User: A phenylalanine sits among acidic residues at this site on MbtK, a lysine N-acyltransferase from Actinomycetes. What does a 66-residue minibinder need to fit there?

Target sequence: MTFTHRPVDPVGDLDLLHAWVTQPRAEFWGMTTYTRDEVGEVYAFLDGLSTHHAYLVHRDDRPVAIFQTYEPQHDAVGETYDVQEGDLGCHLFVGPADVPEPGFTGHLLEYLFGVVLSDPAVQRIVVEPDVRNAASIARFERAGLRRSDVVELPDKTAQLAFVTRDELPQPGHGDGPPDRGRQAARR

Starting binder: MLSKKDEEIISKFLSIYEKYKAKYKESKANEGEGADLSDIERFKRFRKFFRRYLLVLLRKYLESKK

Predicted complex (target, then binder):
């Protein structure tokens, strides 16, 4: 299973974006009533920012998800909690699949968190799913995020959740070799 | 004083806002004559999107005046 990602192309990806985000299954992405032009303008706006980024994630040659990152201090969510240096906000929309694959979203999140944490300036991942989106909340909790406050945003009531760089599972949990020195390094 | 990142967000927001405002004003001026109201409804649909960024920018502006 090989994941790659690239920036969304607001023009070249527009038909894909519109087809995905206007489906009933995309209810919590918040764009189901948008026209094609409206979707294009949202992603063109995001493309022009230095504080918000949208990516199209592929598995092999097939697009599978939209992943967005943002600096919480430059977003409405940053008004709802005490933003820490090194916080990075994330949104994930998993695209439709013809055939369900057990563990797919877990592997996708492992890839995406690896990408985010490859930047040493990132110390904590922040997510803010709609409180009604129980599936997304459960998915993030299985990935290691812990719930915090419920907050009001202009577009939704959100469940904040966080995971620090140090709280993520160490490489090799499951099949990999354990790091036998890790338990003694805490002081 | 606004950071360079805040200025970029404001500039991009204003560009999109002025585009929709111009379309809204044109459609509003024709409202009583059987005009197509799609631009009015389009602006209303974007309201949640623009509100999310407008409130952040307004608060940063007010802080910068202190």
């Amino acid at each position: 299973m090989t994941f790659t990602h690239r920036p969304v192309d607001p023009v070249g990806d527009l038909d894909l974006l519109h087809a995905w985000v206007t489906q009933p299954r995309a209810e919590f992405w918040g764009m189901t009533t948008y026209t094609r032009d409206e979707v294009g303008e949202v992603y063109a706006f995001l493309d022009g920012l230095s504080t918000h980024h949208a990516y199209l994630v592929h598995r092999d040659d097939r697009p599978v998800a939209i992943f967005q990152t943002y600096e919480p201090q430059h977003d409405a969510v940053g008004e709802t909690y005490d933003v820490q240096e090194g916080d990075l906000g994330c949104h994930l929309f998993v695209g439709p699949a013809d055939v369900p694959e057990p563990g797919f979203t877990g592997h996708l999140l492992e890839y995406l968190f690896g990408v985010v944490l490859s930047d040493p300036a990132v110390q904590r991942i922040v997510v803010e799913p709609d409180v009604r989106n129980a599936a997304s909340i459960a998915r993030f909790e299985r990935a290691g995020l812990r719930r915090s406050d419920v907050v009001e945003l202009p577009d939704k009531t959100a469940q904040l959740a966080f995971v620090t760089r140090d709280e993520l599972p160490q490489p090799g949990h499951g099949d990999g070799p354990p790091d036998r020195g890790r338990q003694a390094a805490r002081r | 004083m606004l950071s360079k990142k805040d200025e970029e967000i404001i500039s991009k927001f204003l560009s999109i806002y002025e585009k929709y405002k111009a379309k809204y004003k044109e459609s509003k001026a024709n409202e009583g004559e059987g005009a197509d109201l799609s631009d009015i409804e389009r602006f209303k649909r974007f309201r949640k999107f623009f509100r999310r960024y407008l409130l952040v920018l307004l608060r940063k502006y007010l802080e910068s005046k202190k």

Advisor: Structures and outcomes here are computed rather than measured, so every verdict is a prediction from a modelled interface. That phenylalanine is target Phe45, initially covered by both binder helices. Around it, basic binder side chains pair with target carboxylates, including Glu38, Asp75 and Asp155.

User: What happens in the first trial, D6N+R52H?

Advisor: The modelled interaction is essentially unchanged. In binder helix 1, Asn6 loses the hydrogen bond Asp6 makes to target His74. In helix 2, Arg52's salt bridges to target Asp75, Glu128 and Asp155 give way to histidine hydrogen bonds with the aspartates, which may partly compensate as the binder shifts. The start remains the working design.

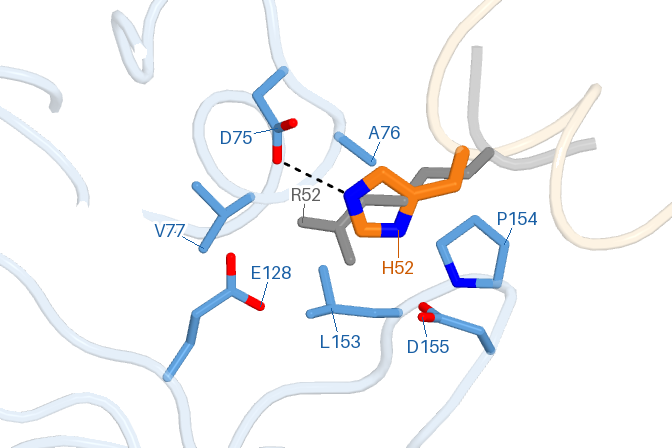
R52H near target Asp75, Glu128 and Asp155, with the old side chain gray, the new one orange and target residues blue. Here and below, any dashes link polar atoms that lie close in one sampled model; the text counts only contacts that most of the models share.

User: And K60R?

Advisor: It makes little predicted difference. Lys60 in helix 2 only grazes target Gln73 and His74, whereas arginine hydrogen-bonds to His74 and the Gln73 backbone. These bonds may merely replace bonds to water, and the swap is not kept.

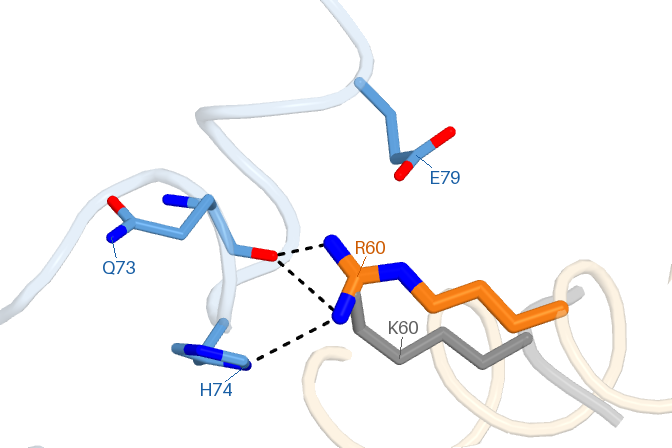
K60R beside target Gln73 and His74.

User: How about F46M+R51D?

Advisor: The pair is expected to be neutral and is left out. In helix 2, Phe46 rests against target Tyr34, Glu38 and Val42, while Arg51 brushes target Pro154. The variant cannot be placed reliably, so its contacts are unknown.

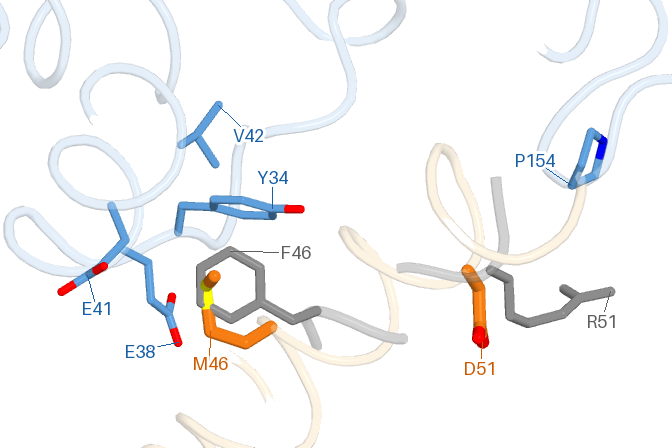
F46M+R51D with target Tyr34, Glu38, Val42 and Pro154.

User: What does R52I do?

Advisor: It is expected to hurt. The new geometry is uncertain, but isoleucine can offer neither arginine's salt bridges nor histidine's hydrogen bonds, which probably leaves the target's acidic cluster without a partner.

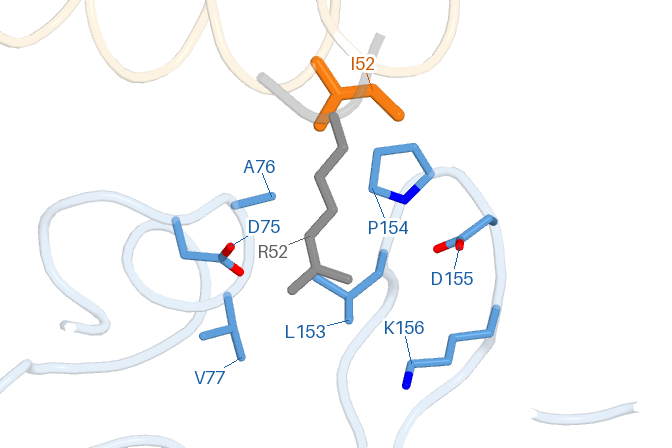
R52I near target Asp75, Pro154 and Asp155.

User: And K5R+R52H?

Advisor: The modelled interaction gets weaker. Lys5 in helix 1 touches target Thr51 and pairs with target Glu71; neither replacement has a dependable position. Since His52 also appears in a neutral pair, Arg5 is a suspect, though this trial does not isolate it.

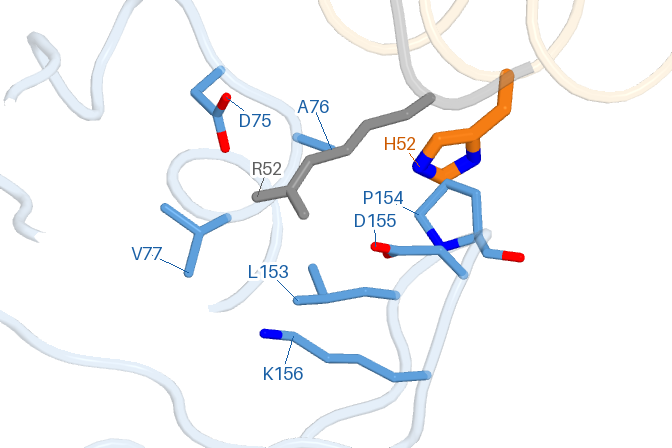
R52H near target Asp75 and Asp155, with the variant laid onto the earlier design's pose.

User: What about I16M+R52A?

Advisor: Together they are expected to hurt, so the starting design stays. Ile16 in helix 1 lies against target Phe45, and the variant's contacts are unresolved. Alanine cannot replace binder Arg52's salt bridges, a plausible cause, but methionine may contribute.

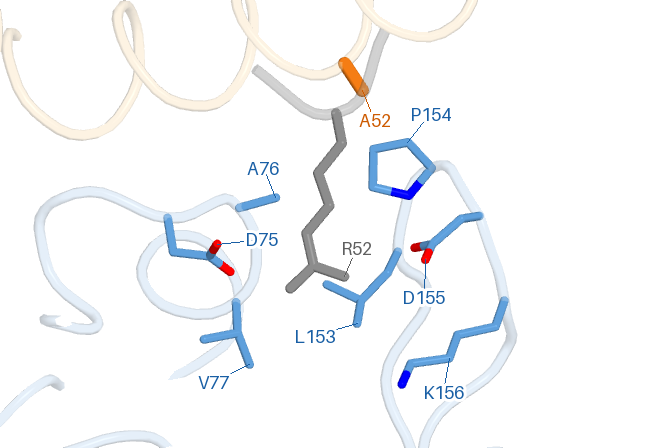
R52A near target Asp75 and Asp155, with the variant overlaid on the earlier design's pose.

User: How does I16L+F49Y fare?

Advisor: The modelled interaction gets much stronger, and this becomes the working design. Leu16 gives up isoleucine's contact with target Phe45, while Tyr49 in helix 2 keeps phenylalanine's packing against target Val42 and Phe45. The binder shifts, bringing its Leu2 to target His74 and its Asp6 to target Leu49 and the Ser50 backbone. Tyrosine preserves a ring suited to this hydrophobic patch, and the repositioning may explain the gain, but neither swap can take sole credit.

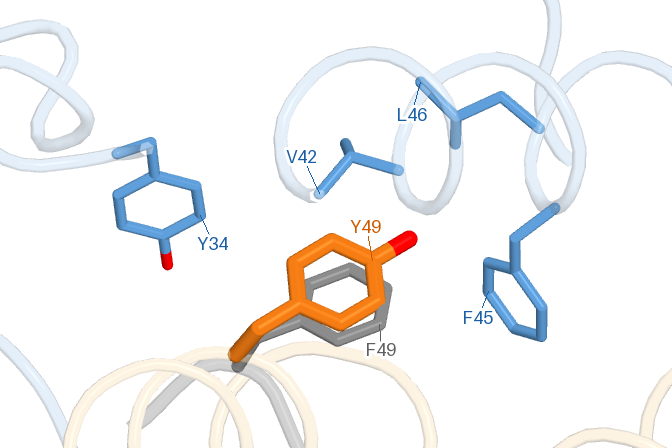
F49Y with target Tyr34, Val42 and Phe45.

User: What about K5R alone?

Advisor: It is expected to hurt badly. In the working design, binder Lys5 only skims target Gly48, and the arginine variant has no reliable placement. Both side chains are positive, and the contacts do not explain the loss.

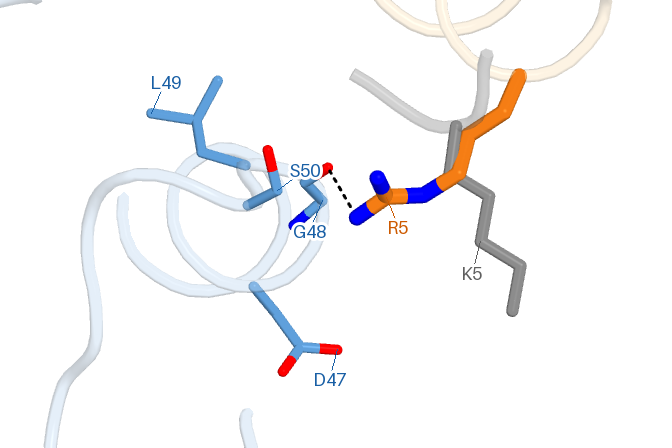
K5R near target Gly48 and Leu49.

User: And R42K+R45M?

Advisor: The modelled interaction becomes far weaker. In helix 2, Arg42 lightly meets target Glu38, while Arg45 forms a salt bridge with it and leans on target Tyr34. The new contacts are uncertain. Uncharged methionine cannot keep that bridge, although either swap could be responsible.

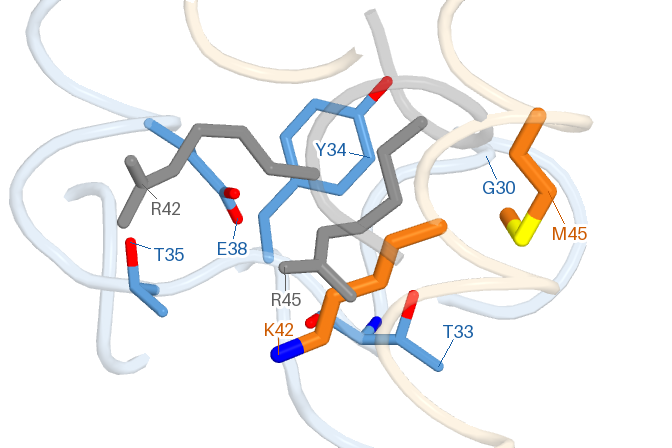
R42K+R45M beside target Tyr34 and Glu38.

User: What does L54M do?

Advisor: This swap greatly weakens the modelled interaction. Leucine and methionine both reach target Phe45 from helix 2, but binder Tyr49 loses its contact with that ring. Binder Asp6 and Phe13 also stop packing against target Leu49 and Glu41, respectively. The longer side chain may disturb the surrounding fit.

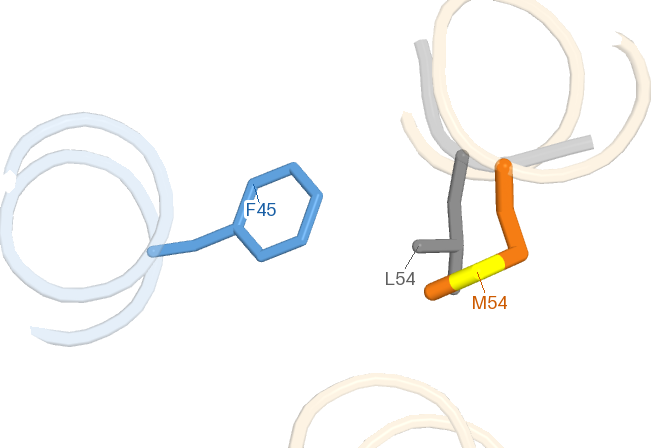
L54M beside target Phe45.

User: How about R59Y?

Advisor: It is expected to hurt considerably. Arg59 in helix 2 forms a salt bridge with target Glu79. Where tyrosine settles is unclear, but losing the charge pair is a likely cost.

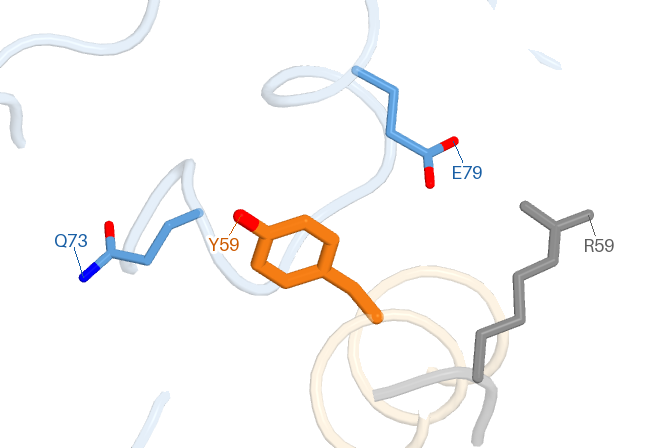
R59Y near target Gln73 and Glu79, with the variant laid onto the earlier design's pose.

User: And D6W?

Advisor: The modelled interaction gets much weaker. Binder Asp6 hydrogen-bonds to target Ser50 through both the serine's side chain and its backbone. Tryptophan instead lies against target His74, and the binder moves, pulling its Ile9 off target Phe45 and Gly48. A bulky ring seems a poor substitute for a small polar anchor.

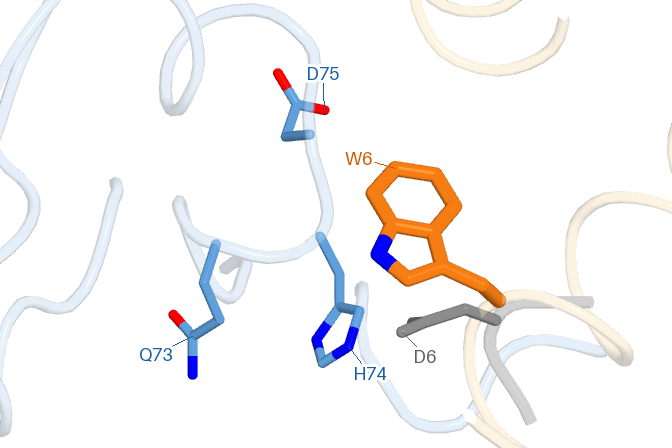
D6W near target Gln73, His74 and Asp75, with the old binder laid onto the new pose.

User: What happens with A22K+R51D?

Advisor: The pair is expected to hurt a great deal, leaving I16L+F49Y as the working design. Position 22 in helix 1 makes no lasting target contact either way, and binder position 51 still only brushes target Pro154. Yet the binder shifts, and its Asp6 loses the bond to the target's Ser50 backbone. Altered charge might act indirectly, but R51D also appears in an earlier neutral pair, so the cause remains open.

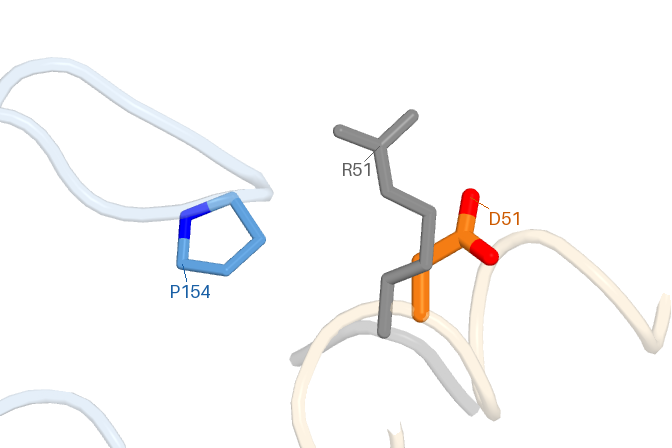
R51D beside target Pro154.

User: What about I9T?

Advisor: It is expected to help and joins the working design. In helix 1, threonine retains isoleucine's contacts with target Phe45, Gly48 and Leu49 and adds a hydrogen bond to the Gly48 backbone. Binder Leu16 also meets target Glu41. Threonine probably suits this edge of the hydrophobic patch because it combines a branched shape with a hydroxyl.

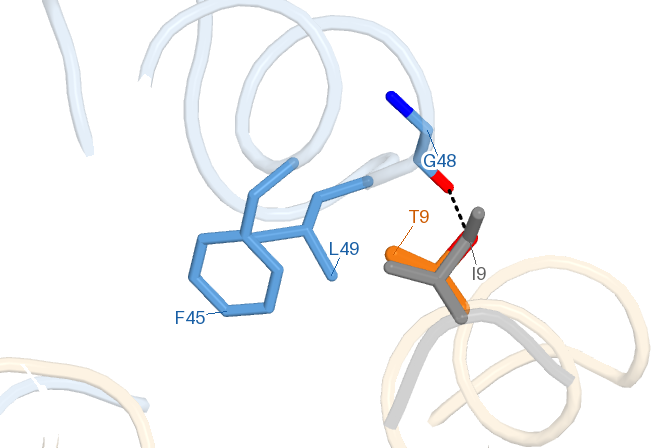
I9T with target Phe45, Gly48 and Leu49.

User: And L54V?

Advisor: The modelled interaction gets stronger, and the swap is kept. Valine, like leucine, touches target Phe45, while binder Arg42 and Leu57 gain packing against target Glu38 and His52, respectively. Alongside the methionine result, this suggests that a compact side chain lets helix 2 settle more snugly.

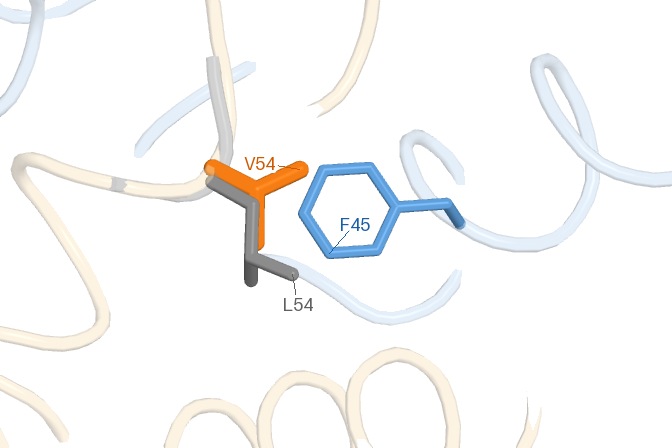
L54V beside target Phe45.

User: Which design comes out best overall?

Advisor: The one carrying I9T+I16L+F49Y+L54V. Its interface is confidently modelled, and its predicted interaction is far stronger than the start's.

Final binder: MLSKKDEETISKFLSLYEKYKAKYKESKANEGEGADLSDIERFKRFRKYFRRYVLVLLRKYLESKK

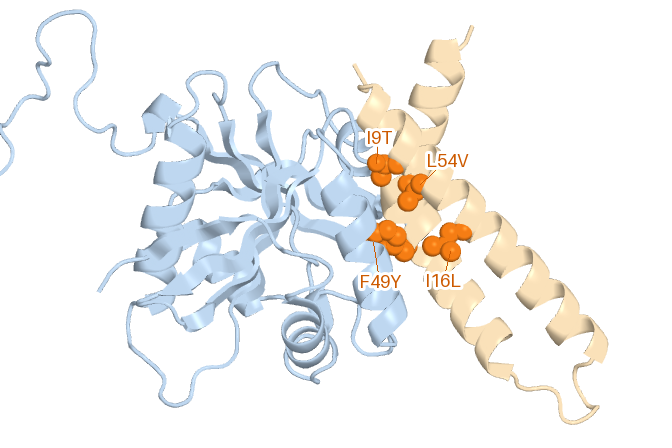
The final complex, with the target pale blue, the binder pale orange and side chains that differ from the start as orange spheres.

User: What does this target want from a binder?

Advisor: The predictions favor a close fit around target Phe45. On the binder, that means aromatic Phe13 and Tyr49, hydrophobic Leu57, compact Val54, and Thr9 to combine packing with a backbone hydrogen bond. Tyr49's advantage is seen only together with Leu16.

Around that center, they favor small, polar Asp6 facing target Ser50, and binder arginines facing the target's acids: Arg42 and Arg45 toward Glu38, Arg52 toward Asp75, Glu128 and Asp155, and Arg59 toward Glu79. They argue against nonpolar residues at binder position 52, tyrosine at 59, methionine at 54, tryptophan at 6 and even the seemingly mild swap to arginine at 5.